User: The target is a tail assembly chaperone.

Target sequence: MATTRTSKAAAQAEDAAEEAVDEVWLKLQTENHIPPIVIKAPGHDVLTLVEPTKDQIDAWRNAKDVEAGERALFGDQFDLVHEIFDNKPVHIWENFNVMYLKHMFGTTGDDDLKG

Starting minibinder: SEEILEALKELEAEIMAIFNEIEDYLEEQIAEAKESGDKELAKELKEILLDVLIARFKILSKINRAKKAAQ

Co-folded model of the target and the binder:
């Protein structure tokens, strides 16, 4: 350990580091924020699909089959997704999935520190 | 149709495994590009990854529809 002046500088550096860490977390939360997809299909409850967590994405990719993957990805909205889309022409389902993937996994143009 | 269903389940698993390998490779390449500071390459690789995810979805949706028809 250095002099008393160096010890005070070390304490100030620690405070600055803690503040910088808080700023990094805030930056990660707010930069490239992906808003929920909200779909109001006639005759159905409002479908709200929030950005999936890393765990949901991993479970989706590692699922045993398509249905299990979709349950992991859509969570509590899975039943509503299929209630809305299963009785529609197949191109609507395909359009929804392309839109979903582009919205959730498309590039945002900024540095992706989380990922 | 039972034989067809079993074949489709095996195809589904094989397709998912192939896409997982491609996606894992792309994620490794994206991480390397970010570490090297090559933001243009990282962006191009992310766009390719998105195209791969779209292709994966389209193929698996067709297989899933075929599975339902075979039941």
């Amino acid at each position: 350990m250095a002099t008393t002046r160096t010890s005070k500088a070390a304490a100030q550096a620690e405070d600055a580091a803690e503040e910088a860490v808080d700023e990094v977390w805030l930056k990660l939360q707010t930069e490239n924020h992906i808003p929920p997809i909200v779909i109001k299909a006639p005759g159905h409850d409002v479908l709200t699909l929030v950005e999936p967590t890393k765990d949901q994405i991993d479970a989706w990719r590692n699922a045993k089959d398509v249905e299990a993957g979709e349950r992991a990805l859509f969570g509590d909205q899975f039943d509503l997704v299929h209630e809305i889309f299963d009785n529609k022409p197949v191109h609507i389902w395909e359009n929804f999935n392309v839109m979903y993937l582009k919205h959730m996994f498309g590039t945002t143009g900024d540095d992706d520190l989380k990922g | 149709s039972e034989e067809i269903l079993e074949a489709l389940k095996e195809l589904e698993a094989e397709i998912m495994a192939i896409f997982n390998e491609i996606e894992d490779y792309l994620e490794e390449q994206i991480a390397e590009a970010k570490e090297s500071g090559d933001k243009e390459l990282a962006k191009e690789l992310k766009e390719i990854l998105l195209d791969v995810l779209i292709a994966r979805f389209k193929i698996l949706s067709k297989i899933n529809r075929a599975k339902k028809a075979a039941q």

Model: Every structure and binding outcome here comes from prediction, not measurement.

User: The first mutant is K34A/E47I. The binder's Lys34, in helix 1, has no steady target contact, and Glu47, in helix 2, grazes the target's Thr107. Does this make a better or a worse binder?

Model: Neither; predicted binding stays comparable. Neither new residue holds a contact, and the binder's Lys46 loses its packing on Thr107, so this edge of the interface seems to matter little. The starting design remains the incumbent.

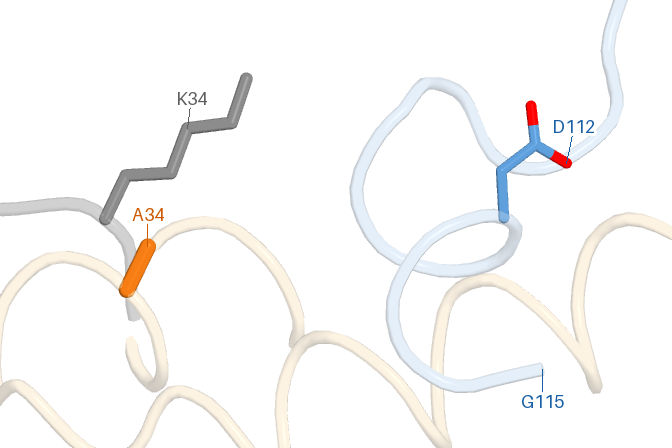
K34A near the target's Asp112 and Gly115, with the old side chain gray, the new one orange and target residues blue. The close-ups each come from a single predicted structure, whose polar contacts are dashed; a bond that most other predictions lack is treated as absent in the text.

User: In helix 1, Met16 packs on the target's loop residues Ala63 and Asp65, while Glu23 packs on its Arg61 and forms a salt bridge with it. What does M16N/E23F do to binding?

Model: It weakens predicted binding, and the mutant has no reliable placement on the target. Phenylalanine cannot form the salt bridge and asparagine offers less packing surface, so either swap could be responsible.

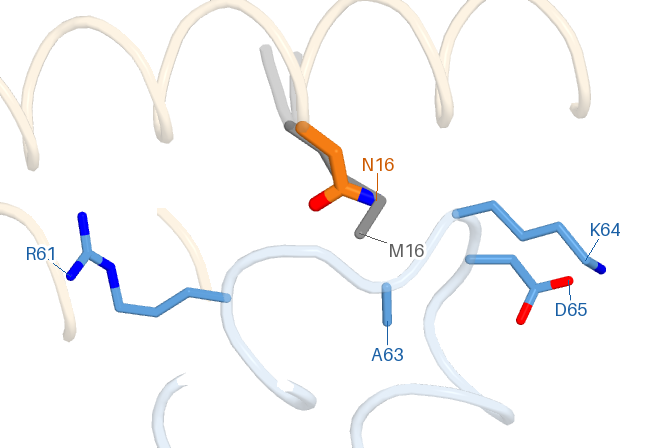
M16N beside the target's Arg61, Ala63, Lys64 and Asp65.

User: The binder's Asn20, in helix 1, packs on the target's Arg61 and hydrogen-bonds with it, using the backbone of each. What would you expect from N20W?

Model: Probably weaker binding. No convincing complex emerges. A bulky indole likely does not fit where the helix comes so close to Arg61.

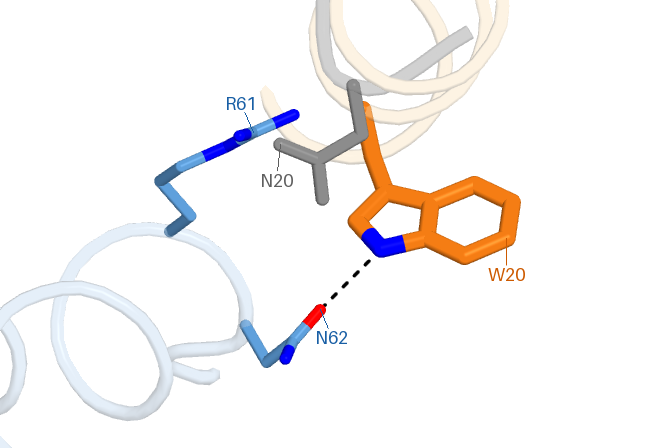
N20W beside the target's Arg61 and Asn62.

User: Is M16Y/K34T better or worse? It replaces the binder's Met16, which lies on the target's Ala63 and Asp65, and the noncontacting Lys34.

Model: Neither; it is predicted to be comparable. Tyr16 keeps that packing, reaches the target's Arg61 and hydrogen-bonds to the Asp65 backbone. Thr34 has no steady contact, and the binder's Lys46 leaves the target's Thr107. There appears to be room for a ring at 16, but the added contacts bring no net gain, so the incumbent stays.

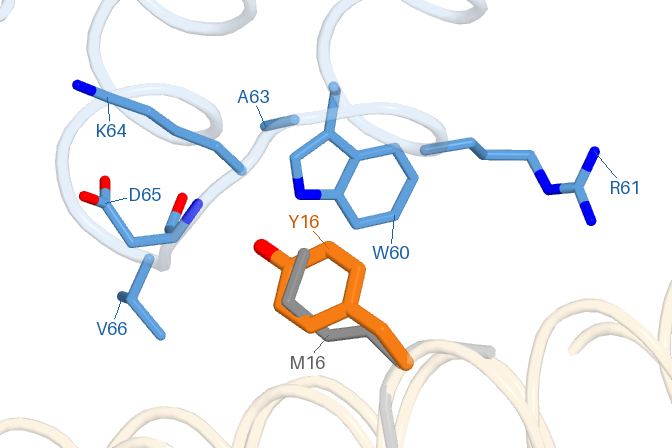
M16Y with the target's Trp60, Arg61 and Ala63 through Val66.

User: Lys43, in the binder's helix 2, only brushes the target's Thr107. What does K43R do to binding?

Model: Nothing notable; predicted binding holds steady. Arginine keeps the positive charge and the same glancing contact, and the swap is not kept.

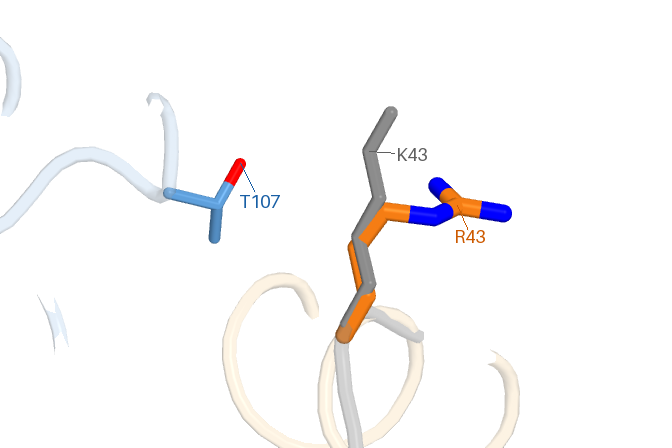
K43R near the target's Thr107.

User: The binder's Glu47 grazes the target's Thr107. Arg56, also in helix 2, hydrogen-bonds to the backbone of the target's Arg61, despite their like charges. What do you expect of E47D/R56E?

Model: Probably weaker binding, with no dependable pose. Glutamate might seem a natural partner for Arg61, but it cannot donate a hydrogen bond to a backbone carbonyl as arginine can. That is a plausible cause, though Asp47 may contribute.

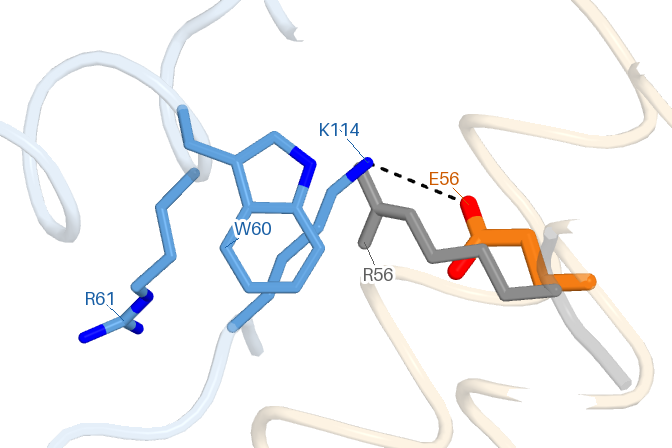
R56E with the target's Trp60, Arg61 and Lys114.

User: Glu27, in helix 1, has no steady contact with the target. Does E27L make a better or a worse binder?

Model: A far better one, by prediction. Leu27 packs on Leu113, near the target's C-terminus. A nonpolar side chain can probably cover that leucine in a way the charged glutamate could not. This mutant becomes the incumbent.

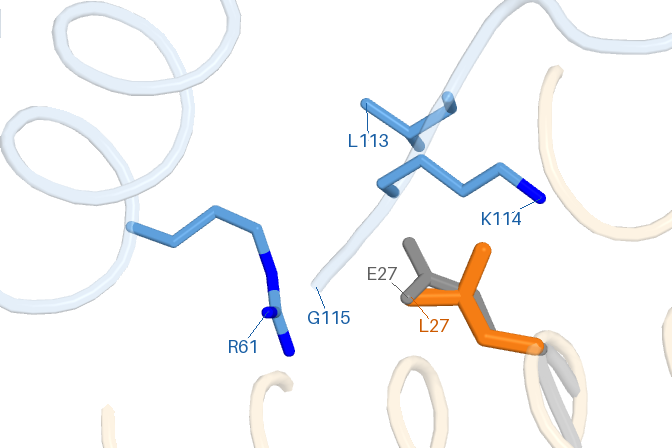
E27L with the target's Arg61, Leu113, Lys114 and Gly115.

User: The binder's Asn20 and Arg56 both hydrogen-bond to the backbone of the target's Arg61. What does N20S/R56F do to binding?

Model: It greatly weakens predicted binding, leaving no credible pose. Serine has a shorter reach than asparagine, and phenylalanine has no side-chain donor. Both plausibly loosen the hold on Arg61, but their effects cannot be separated.

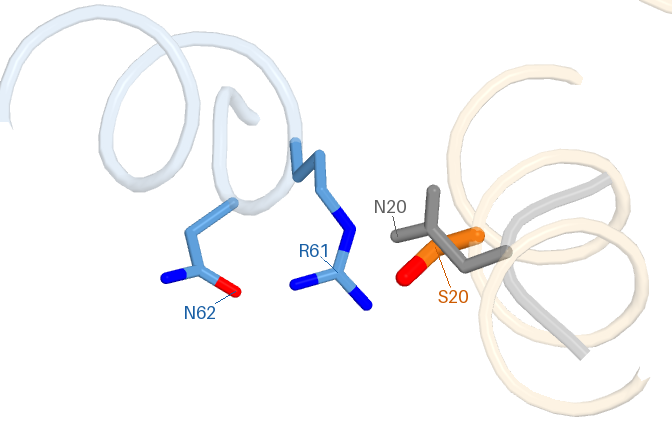
N20S beside the target's Arg61 and Asn62.

User: What would you expect from E23Q, at the binder glutamate that packs on and pairs with the target's Arg61?

Model: Probably much weaker binding. Gln23 hardly reaches Arg61, and the binder's Asn20 backbone and Arg56 also lose hydrogen bonds to it. New packing of the binder's Phe57 on the target's Leu101 does not compensate. Glutamine is nearly the same shape as glutamate, so the negative charge is likely what holds Arg61 in place for its other partners.

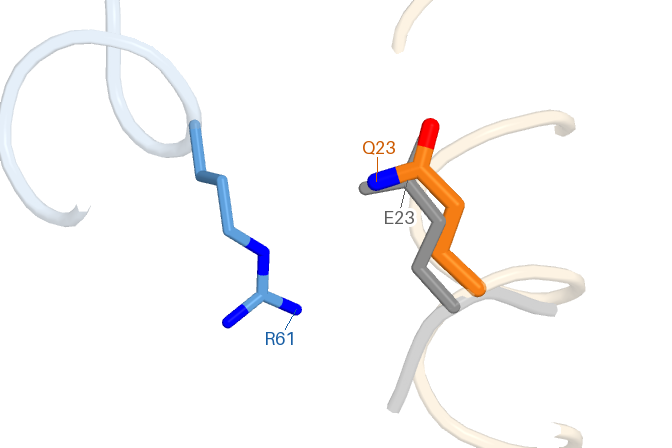
E23Q beside the target's Arg61.

User: Asp24, in the binder's helix 1, also forms a salt bridge with the target's Arg61, whose backbone bonds to Arg56. Is D24E/R56L better or worse?

Model: Far worse in the prediction, which cannot settle on a complex. Glu24 preserves the charge, whereas Leu56 gives up hydrogen bonding, so suspicion falls on 56. The longer acid at 24 could still play a part.

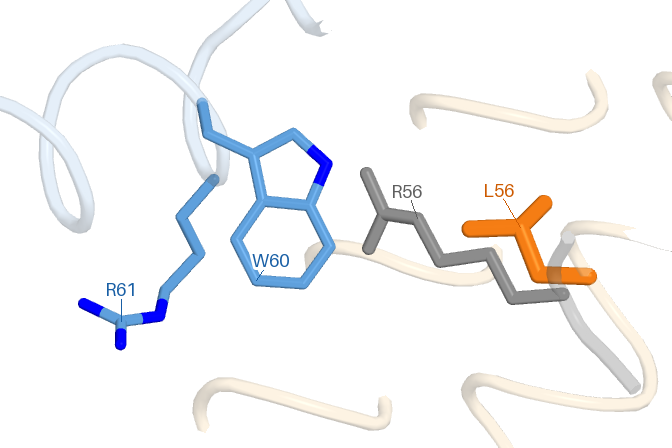
R56L beside the target's Trp60 and Arg61.

User: What does R56Y alone do, replacing the binder arginine that bonds to the target's Arg61 backbone?

Model: It sharply weakens predicted binding, again without a trustworthy pose. So changing this position is enough by itself. Together with the glutamate, phenylalanine and leucine mutants, this suggests that the site needs arginine's long, flexible hydrogen-bond donor, even next to another positive charge.

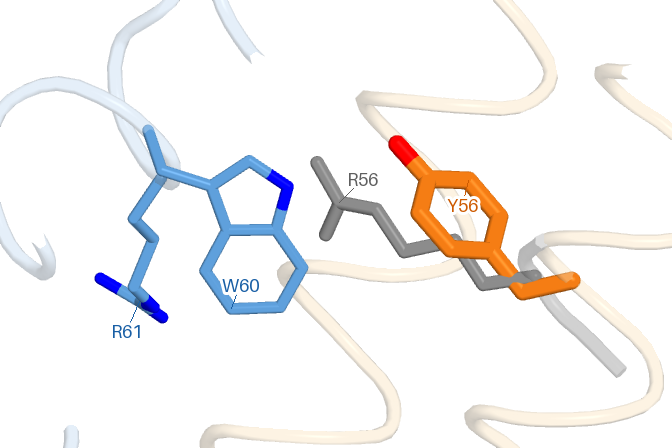
R56Y beside the target's Trp60 and Arg61.

User: The incumbent's Leu27 rests on the target's Leu113. What do you expect of L27M?

Model: Probably no real change in binding. Met27 packs on the same leucine, suggesting that nonpolar character counts more here than exact shape. Leu27 stays.

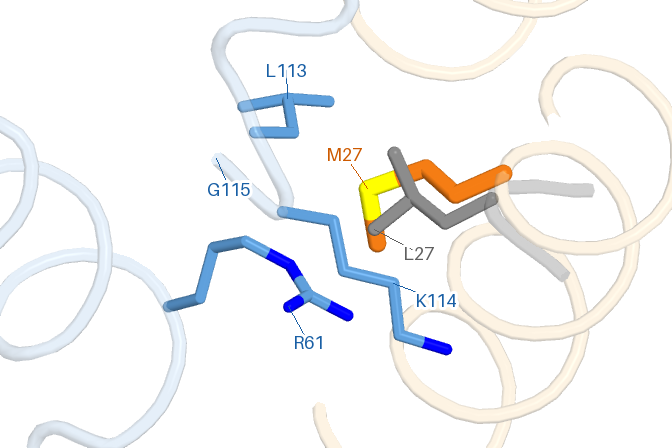
L27M with the target's Arg61, Leu113, Lys114 and Gly115.

User: In helix 2, Leu49 packs on the target's Leu113; Leu50 on its Leu101, Lys102 and Phe105; Phe57 on its Trp93, Glu94 and Asn97; and Asn64 on its Val66. Is L49Y/L50K/F57M/N64F a better or a worse binder?

Model: A much worse one is predicted, with no secure placement. Lys50 is a likely culprit, since it brings a positive charge to a largely nonpolar patch beside Lys102. However, no mutant tests any of these swaps alone.

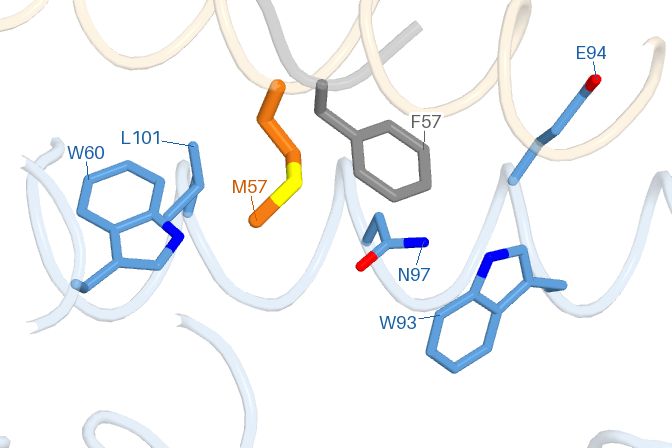
F57M with the target's Trp60, Trp93, Glu94, Asn97 and Leu101.

User: Also in helix 2, Lys58 has no steady contact, and Asn64 lies on the target's Val66. What does K58L/N64D do to binding?

Model: It strengthens predicted binding. Leu58 packs on the target's Glu94 and Val98, while Asp64 stays on Val66. The binder's Lys62 gains a salt bridge with Glu94 and its Phe57 packs on the target's Leu101, though Met16 leaves the target's Ala63. Broader coverage of the target helix carrying Glu94 may explain the gain, but neither swap can take sole credit. Both enter the incumbent.

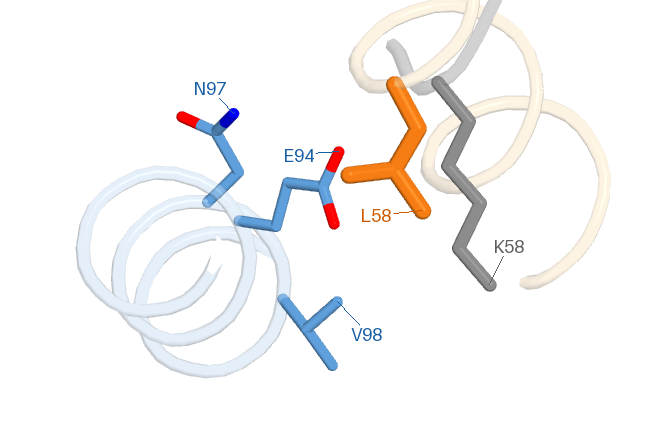
K58L with the target's Glu94, Asn97 and Val98.

User: Glu12, in helix 1, packs on the target's Asp65 and Val66 and bonds to the Val66 backbone. In helix 2, Phe57 packs on the target's Asn97 and Leu101, Ile59 has no steady contact, and Ser61 hydrogen-bonds to the target's Trp93. What would you expect from E12W/F57V/I59T/S61N?

Model: Probably stronger binding, and all these swaps are carried forward. Trp12 lies across the target's Lys64, Asp65 and Val66 and bonds to the Lys64 backbone. Val57 keeps its predecessor's contacts and adds the target's Trp60. Thr59 stays off the interface, and the binder's Asn61 only skims the target's Val66, Trp93 and Asn97.

Elsewhere, the binder's Arg56 now packs on Trp60 and Arg61, and Met16 shifts from Asp65 to Asn62. Its Leu58 loses Val98, and its Leu60 loses Val66. Tryptophan may help by covering the loop and removing an acid beside Asp65, and valine by letting helix 2 settle near Trp60, but their shares are unknown.

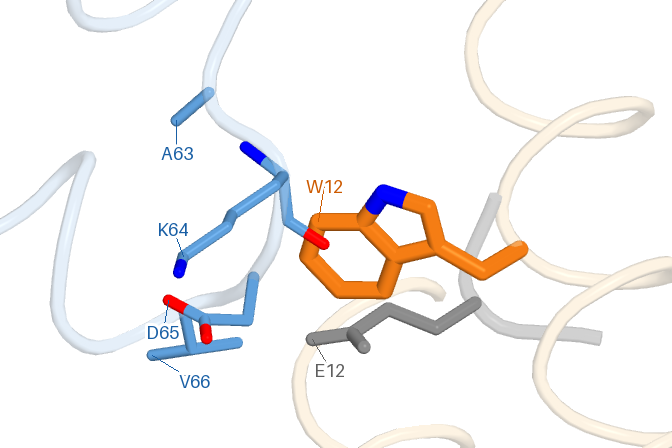
E12W against the target's Ala63, Lys64, Asp65 and Val66.

User: The binder's Trp12 covers the target's Lys64 to Val66, and Asp24 pairs with the target's Arg61. At the target's Glu94, Leu58 packs and Arg65 forms a salt bridge. Is W12S/D24G/L58E/R65W better or worse?

Model: Worse, as predicted binding goes. Ser12 holds no contact, Gly24 barely reaches Arg61, Glu58 just brushes the target's Val98, and Trp65 packs on the target's Val90 instead of pairing with Glu94. The binder's Met16, Ile54 and Arg56 also lose some packing. Lost loop coverage and lost salt bridges probably add up, though no swap is isolated. The incumbent stays.

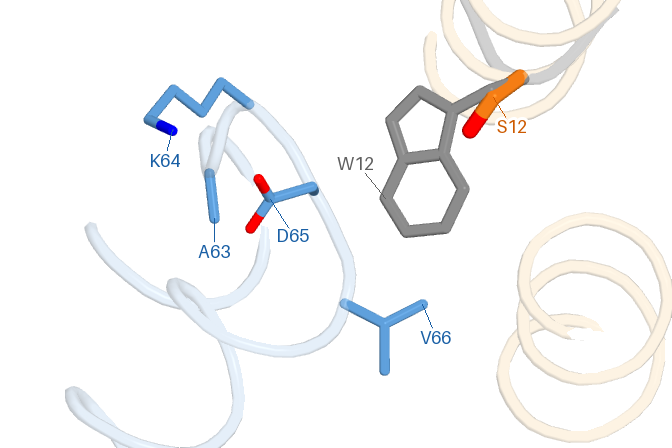
W12S beside the target's Ala63, Lys64, Asp65 and Val66.

User: Which design is best overall?

Model: The one carrying E12W/E27L/F57V/K58L/I59T/S61N/N64D. It is predicted to bind far better than the start, with a confidently modelled interface.

Final sequence: SEEILEALKELWAEIMAIFNEIEDYLLEQIAEAKESGDKELAKELKEILLDVLIARVLTLNKIDRAKKAAQ

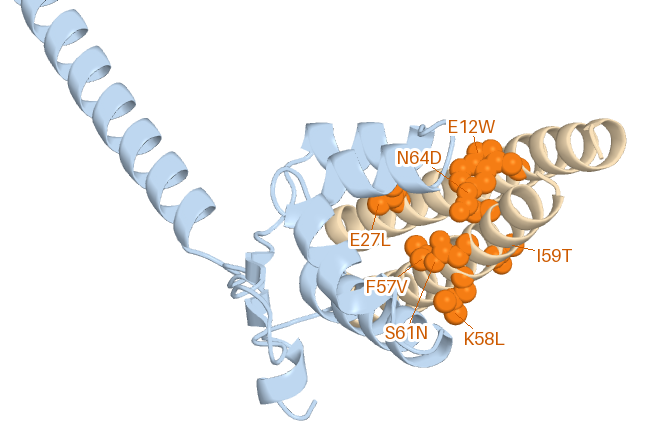
The whole final complex, with the target pale blue, the binder pale orange and side chains that differ from the start as orange spheres.

User: What does this target want from a binder?

Model: The predictions favor surrounding the target's Arg61 with the binder's Asn20, Glu23, Asp24 and Arg56. Single swaps support a compact residue at 20, a negative charge at 23 and arginine at 56. The case for Asp24 rests on its salt bridge and on combined mutants.

They also favor leucine or methionine at binder position 27. Leucine there gives the largest predicted gain, apparently through the target's Leu113, although that contact is not a clear feature of the final model. Along helix 2, nonpolar Leu50, Leu53, Ile54 and Val57 cover the target's Trp60, Val98, Leu101 and Phe105. The binder's Trp12 covers the loop around the target's Lys64, while Leu58 and Arg65 engage the target's Glu94, though these are tested only in groups.

The predictions argue against bulk at binder position 20, neutralizing 23, replacing Arg56 and, less certainly, putting a charge at 50. The swaps tried at peripheral positions 34, 43 and 47 offer no predicted gain.